# Side-chain swaps in a minibinder against a shark antibody domain

A tryptophan flanked by leucines, an isoleucine and a valine marks this site on an Ig-like domain from the immunoglobulin heavy chain constant region of the horn shark, Heterodontus francisci.

Target sequence: PAIKLLPPSIEQVLLEATVTLTCVVSNAPYGVNVSWTQEQKPLKSEIAVQPGEDPDSVISTVDISTQAWLSEAVFYCVVSHQDLPTPLRDSIH

Starting binder, a helical design of 86 residues: SRSRRRRLLRRARRDKRMVRRLIELYENDREFYRRAVRELRRRYPEEMRAFIGEGEIDEEKLRRFYEALKEMLRVLERMERELESN

The two are predicted to dock like this:
């Protein structure tokens, strides 16, 4: 499995009070858990079931304030599953 | 074609909303404008280099981009009118 973190659209950043971050997990085993943090603070955790564009991919999204996104904070997507020896992690700022 | 014309019109309207928002931010919330311009440079470094270059984003660069935004708005408004008139 692998992670691809996507930033919010520039339209959201300019026009909306909240923006959406997207974590795409390719080659995902069934029942993968996706956790989101802002720096060290937990934001969201879920079992990712929403299919991505590719056949074996799933996605998770989290909504954050536009102000938080523009503050240069680092956001993490952490992917875990019992079949993974260590969780996968990626970050975006 | 009619499909291409509609697509171009939707894009022009979207760009116009974003340009107007940036103009409003320069005038009413300069700190937010600065952060938005920094975000734009991160996303579109080639496109933004002509306006604000690389390095620290100072007030001169912010003003220069603001003037460019006003000109872009005039162009977009003309484009929208032309696309609507047929």
């Amino acid at each position: 499995p692998a992670i691809k973190l996507l930033p919010p659209s520039i339209e959201q950043v300019l026009l909306e009070a909240t923006v959406t971050l997207t974590c795409v997990v390719s080659n995902a085993p069934y029942g993968v858990n996706v956790s989101w943090t802002q720096e060290q603070k937990p934001l969201k955790s879920e079992i990712a079931v929403q299919p991505g564009e590719d056949p074996d991919s799933v996605i998770s999204t989290v909504d954050i304030s536009t102000q938080a996104w523009l503050s240069e904070a680092v956001f993490y997507c952490v992917v875990s599953h019992q079949d993974l020896p260590t969780p996968l992690r990626d970050s975006i700022h | 074609s009619r499909s291409r014309r509609r697509r171009l019109l939707r894009r022009a309207r979207r760009d116009k909303r974003m340009v107007r928002r940036l103009i409003e931010l320069y005038e009413n919330d300069r700190e937010f404008y600065r952060r938005a311009v920094r975000e734009l440079r991160r996303r579109y470094p080639e496109e933004m280099r002509a306006f604000i270059g690389e390095g620290e984003i100072d007030e001169e660069k912010l003003r220069r981009f603001y003037e460019a935004l006003k000109e872009m708005l005039r162009v977009l408004e003309r484009m929208e009118r032309e696309l609507e008139s047929n």

The target's W69 and L70 lie in one short helix, and I10, V13, L14 and L15 in another, with acidic E11 and E72 nearby. The binder meets them mainly through its first two helices. All structures and effects on binding are computed, not measured, and reflect a prediction model's assessment of the interface. Each candidate is made from the running best, initially the starting binder.

## Candidate 1: L22A, R35Y, E39D

Binder L22, in helix 1, rests on target L14. In helix 2, R35 and E39 touch target L70, and E39 also packs and hydrogen-bonds with target W69. The result is a large predicted loss. No reliable pose emerges, so the damage cannot be traced to any one swap.

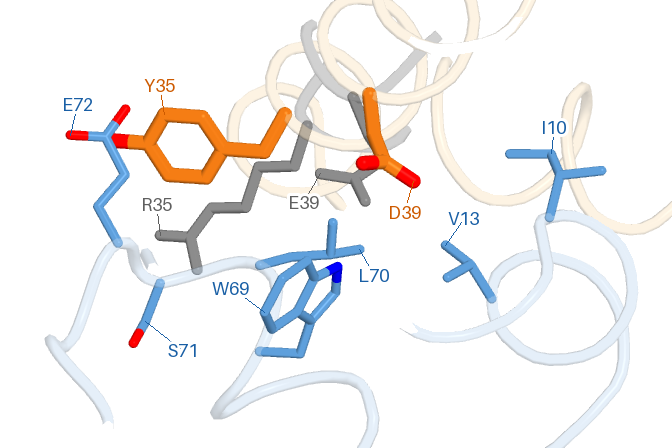
E39D and R35Y, with old side chains in gray and new in orange, near target W69, L70 and E72 in blue. Dashes in these pictures mark polar contacts in a single prediction; only those that persist from model to model count as bonds in the text.

## Candidate 2: R21M, R43I, Y44M

The binder's R21 and R43 hydrogen-bond to the target backbone at L14 and P8 respectively, and its loop residue Y44 touches target I10. Predicted binding is sharply reduced, and the binder's placement becomes uncertain. Methionine and isoleucine side chains cannot donate those hydrogen bonds, which may contribute.

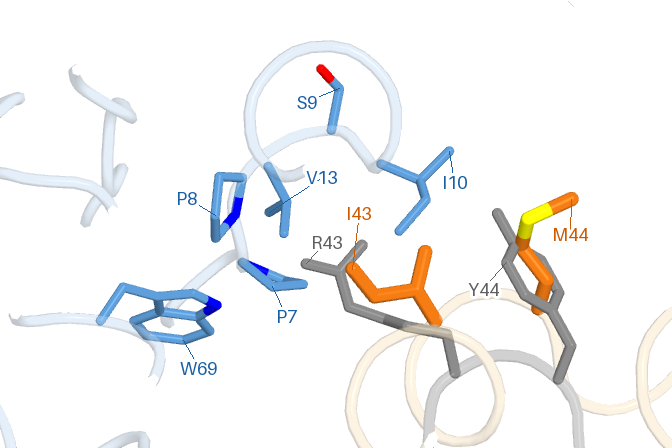
R43I and Y44M beside target P7, P8 and I10.

## Candidate 3: M18G, F32W

M18 in binder helix 1 lies across target E11, L14 and L15, while F32 in helix 2 meets target T66 and L70. The pair is predicted to destabilize the complex severely. There is no dependable pose to inspect, but glycine removes packing surface and tends to weaken helices, and tryptophan needs extra room.

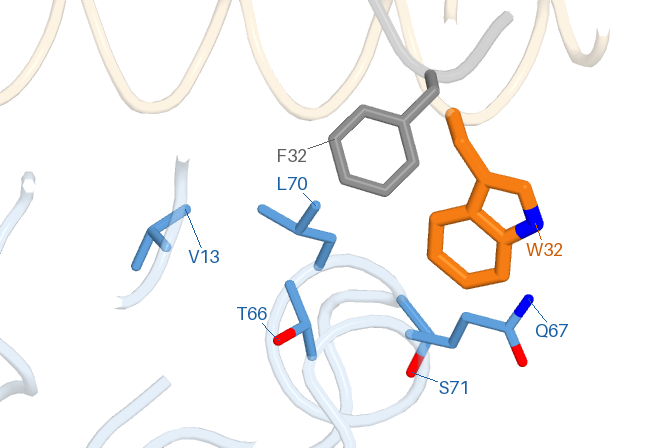
F32W near target T66, Q67 and L70.

## Candidate 4: L22R

Only binder L22, the partner of target L14, changes. The modelled interaction gets much weaker, with no settled binding geometry. A long, charged side chain probably suits this leucine contact poorly. The starting design remains the running best.

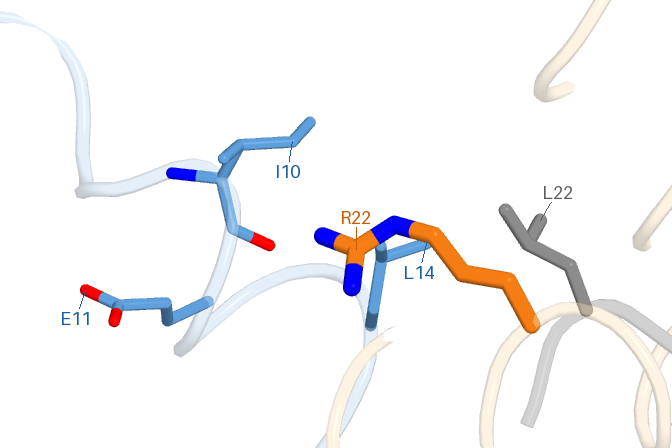
L22R laid onto the earlier design's pose, with target I10, E11 and L14.

## Candidate 5: E39Y, R43H

In binder helix 2, E39 contacts target W69 and L70, and R43 reaches target P7 and the P8 backbone. This is a predicted gain, and both swaps enter the running best.

Binder Y39 keeps the hydrogen bond to target W69 and packs against I10, V13, W69 and L70. Binder H43 gives up the backbone bond and only grazes target H93. Elsewhere, binder R42 bonds to target H93, binder M18 reaches target I10, and binder R35 loosens from target L70. Tyrosine plausibly fits this nonpolar patch better than glutamate, though the swaps are not tested apart.

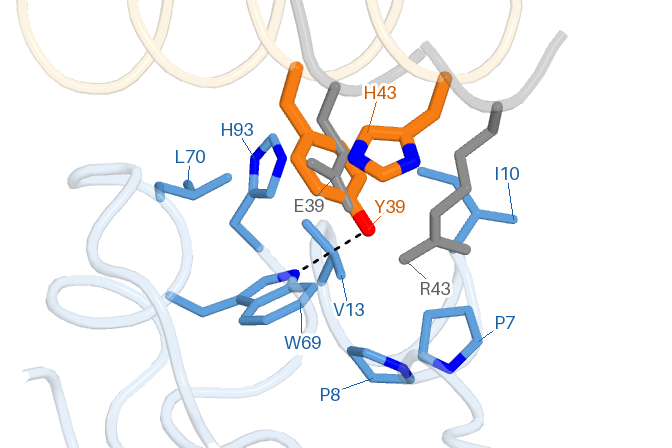
E39Y and R43H among target P8, I10, V13, W69, L70 and H93.

## Candidate 6: F32H, R35L, F51L

Binder F32 sits against target T66 and L70, binder R35 now only brushes target Q67 and L70, and F51 in binder helix 3 has no lasting target contact. Predicted binding is improved, so all three carry forward. The new H32 hydrogen-bonds to target Q67, L35 packs against target L70, and L51 stays out of the interface. Either new contact could help, as could an indirect effect on the fold.

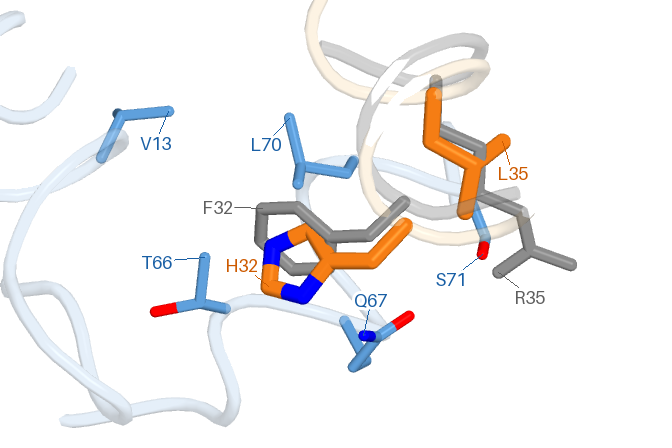
F32H and R35L beside target T66, Q67 and L70.

## Candidate 7: L40I

L40 in binder helix 2 leans on target I10. Its isomer is predicted to be tolerated, without a clear benefit, and is not kept. Isoleucine touches target L14 instead, apparently trading one nonpolar contact for a comparable one.

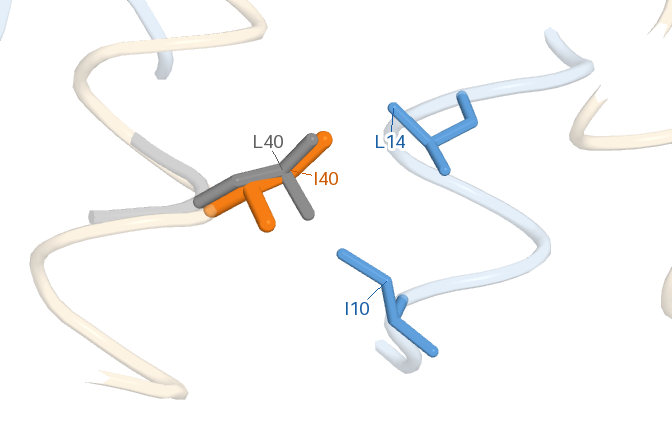
L40I with target I10 and L14.

## Candidate 8: A36Q, L40V, R42K

Along binder helix 2, A36 skims target L14 and L70, L40 touches target I10, and R42 hydrogen-bonds to target H93. Together the swaps are predicted to be very damaging.

Binder Q36 bonds to the target's V13 backbone and packs against V13, L14 and L70. However, V40 scarcely reaches target I10, K42 loses the bonds to target H93, and binder R17 and M18 leave target L15. The added contacts seem not to repay those lost.

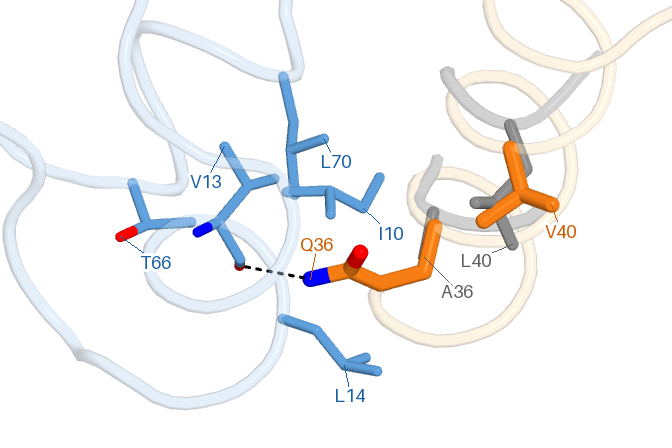
A36Q and L40V near target I10, V13, L14 and L70.

## Candidate 9: R42E

This swap reverses the charge of binder R42, which bonds to the backbone and side chain of target H93. A large predicted loss follows. The glutamate sits near target E72, suggesting that repulsion compounds the missing bonds. Binder M18 and L22 also lose target I10 and L14, respectively.

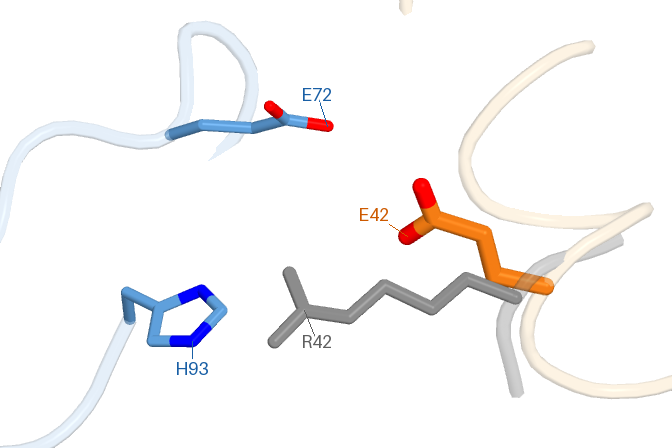
R42E beside target E72 and H93.

## Candidate 10: M18K, L35F, R38Q

Binder M18 spans target I10, E11, L14 and L15. In helix 2, L35 touches target L70, while R38 bonds to that residue's backbone and forms a salt bridge with target E72. Predicted binding is greatly reduced, leaving no trustworthy pose. Possible causes include placing a charge among nonpolar residues and removing the salt bridge.

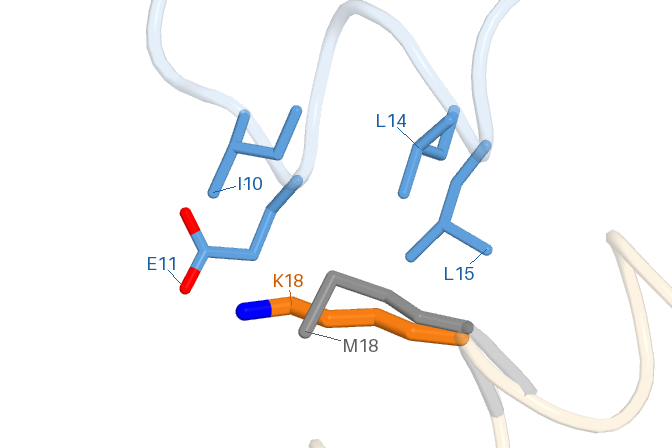
M18K laid onto the earlier design's pose, with target I10, E11, L14 and L15.

## Candidate 11: L22N, R38K

Binder L22 covers target L14, and binder R38 links target E72 and the L70 backbone. These swaps are predicted to destabilize the complex greatly, and the new contacts cannot be read with confidence. Asparagine may be too polar for the leucine contact, and lysine keeps arginine's charge without its broad hydrogen-bonding group.

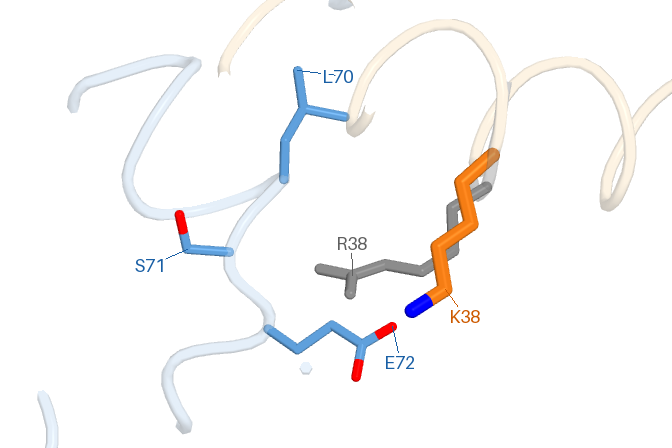
R38K near target L70, S71 and E72.

## Candidate 12: L35A, R38M, Y39R

All three binder residues contact target L70. R38 also pairs with target E72, and Y39 covers the patch around target W69. The modelled interaction gets far weaker. No clear pose results, but the swaps plausibly sacrifice both nonpolar packing and the salt bridge.

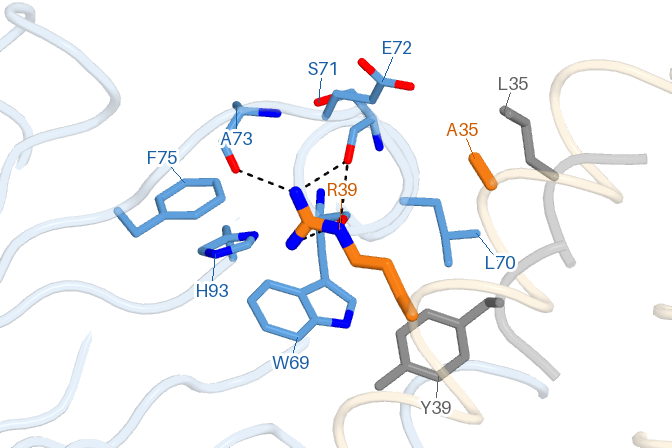
Y39R and L35A near target W69, L70 and E72.

## Candidate 13: Y39F, Y44V

Binder Y39 hydrogen-bonds to target W69 amid its packing contacts, and binder Y44 rests on target I10. The predicted loss is large. F39 retains the ring's contacts but lacks the hydrogen bond, V44 hardly reaches target I10, and binder L40 loses it too. A new salt bridge from binder R17 to target E11 does not appear to compensate. The missing hydroxyl, the thinner packing or both may be responsible.

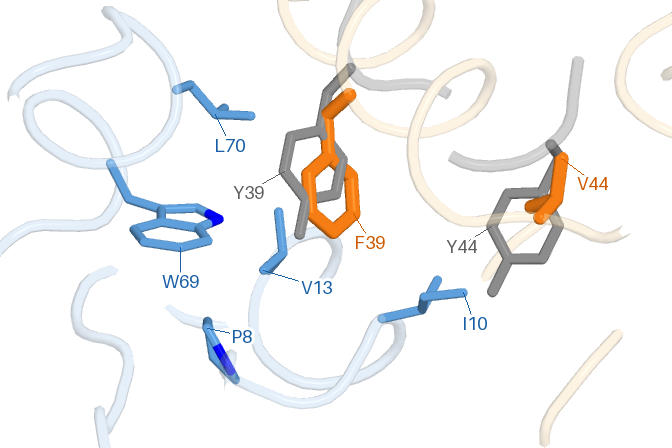
Y39F and Y44V with target I10, V13, W69 and L70.

## Candidate 14: R17G, Y39L, L40F

R17 in binder helix 1 touches target L15, while binder Y39 and L40 share target I10, with Y39 also bonded to target W69. The combination is predicted to be highly damaging, and the binder has no well-defined position. Leucine cannot make the tyrosine's hydrogen bond, though a flexible glycine or a bulky phenylalanine could also be at fault.

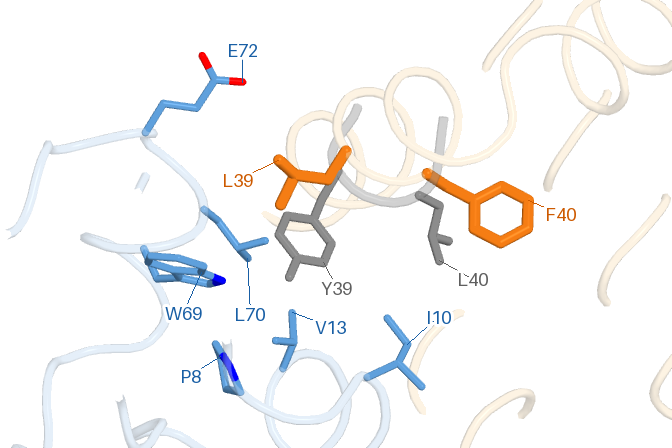
Y39L and L40F laid onto the earlier design's pose, with target I10, V13 and W69.

## Candidate 15: R17M

Binder R17, lying against target L15, changes alone. Predicted binding is essentially unchanged, and the running best keeps arginine. Methionine makes only glancing contact with target L15, which suggests that this contact contributes little.

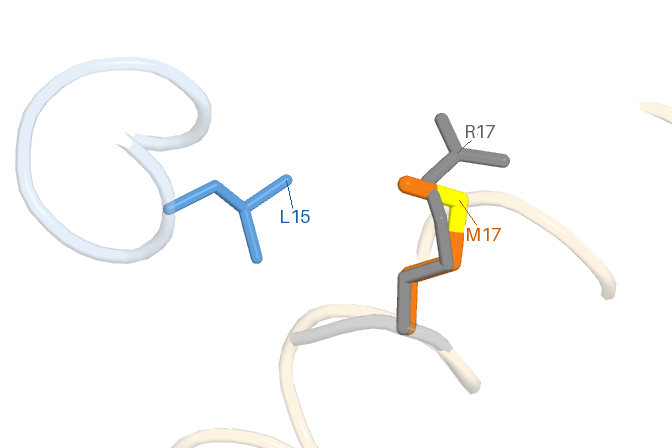
R17M beside target L15.

## Candidate 16: H43R

Binder H43, which has no persistent target contact, reverts to arginine. The swap is predicted to stabilize the complex and is kept. R43 regains its hydrogen bond to the target's P8 backbone, and binder R42 gains a salt bridge to target E72, although binder L35 leaves target L70. Arginine's reach probably explains the benefit. It also hints that E39Y drove the gain in candidate 5, although the surrounding sequence differed there.

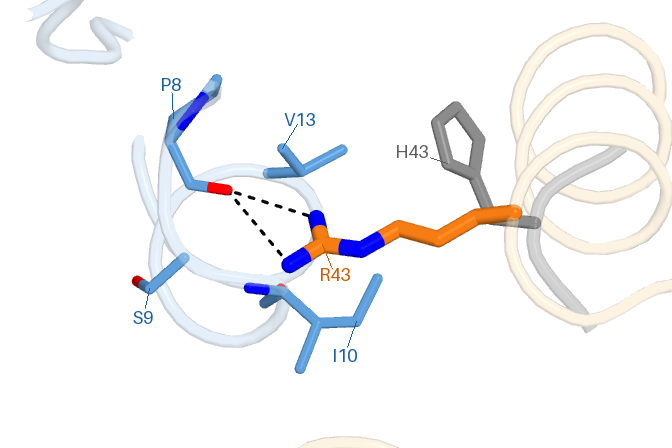
H43R near target P8, S9 and I10.

## The resulting design

Candidate 16 is the overall best, with a confidently modelled interface and a large predicted gain over the start. It carries F32H, R35L, E39Y and F51L.

Final sequence: SRSRRRRLLRRARRDKRMVRRLIELYENDREHYRLAVRYLRRRYPEEMRALIGEGEIDEEKLRRFYEALKEMLRVLERMERELESN

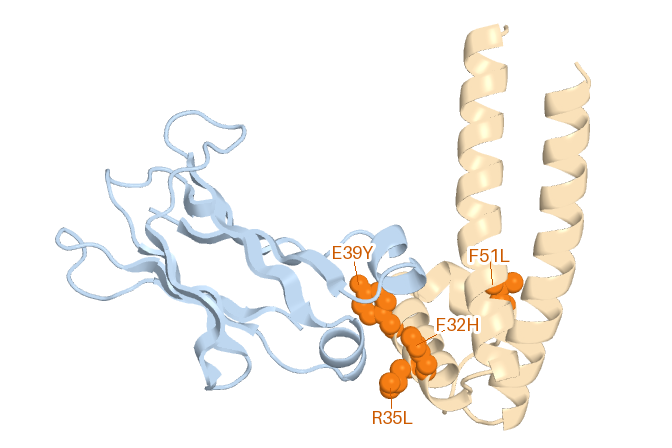
The whole final complex, with the target pale blue, the binder pale orange and side chains that differ from the start as orange spheres.

## What this target wants from a binder

The predictions favor a nonpolar center built around tyrosine at binder position 39, whose ring covers target I10, V13, W69 and L70 while its hydroxyl bonds to W69. Binder M18, L22, L40 and Y44 extend that cover over target I10, L14 and L15.

Around this center they favor arginines. Binder R38 and R42 pair with target E72, and binder R21, R38, R42 and R43 all hydrogen-bond to the target backbone. Single swaps support L22, R42 and R43, while the other preferences rest on contacts and combined swaps. Isoleucine at 40 and methionine at 17 appear tolerated. Binder H32, L35 and L51 are favored as a group, though the final contacts do not explain why.

The predictions argue against arginine at binder position 22 and an acidic residue at 42. Less directly, they discourage glycine in helix 1, shrinking the nonpolar contacts, replacing Y39, and substituting lysine for the arginines near target E72.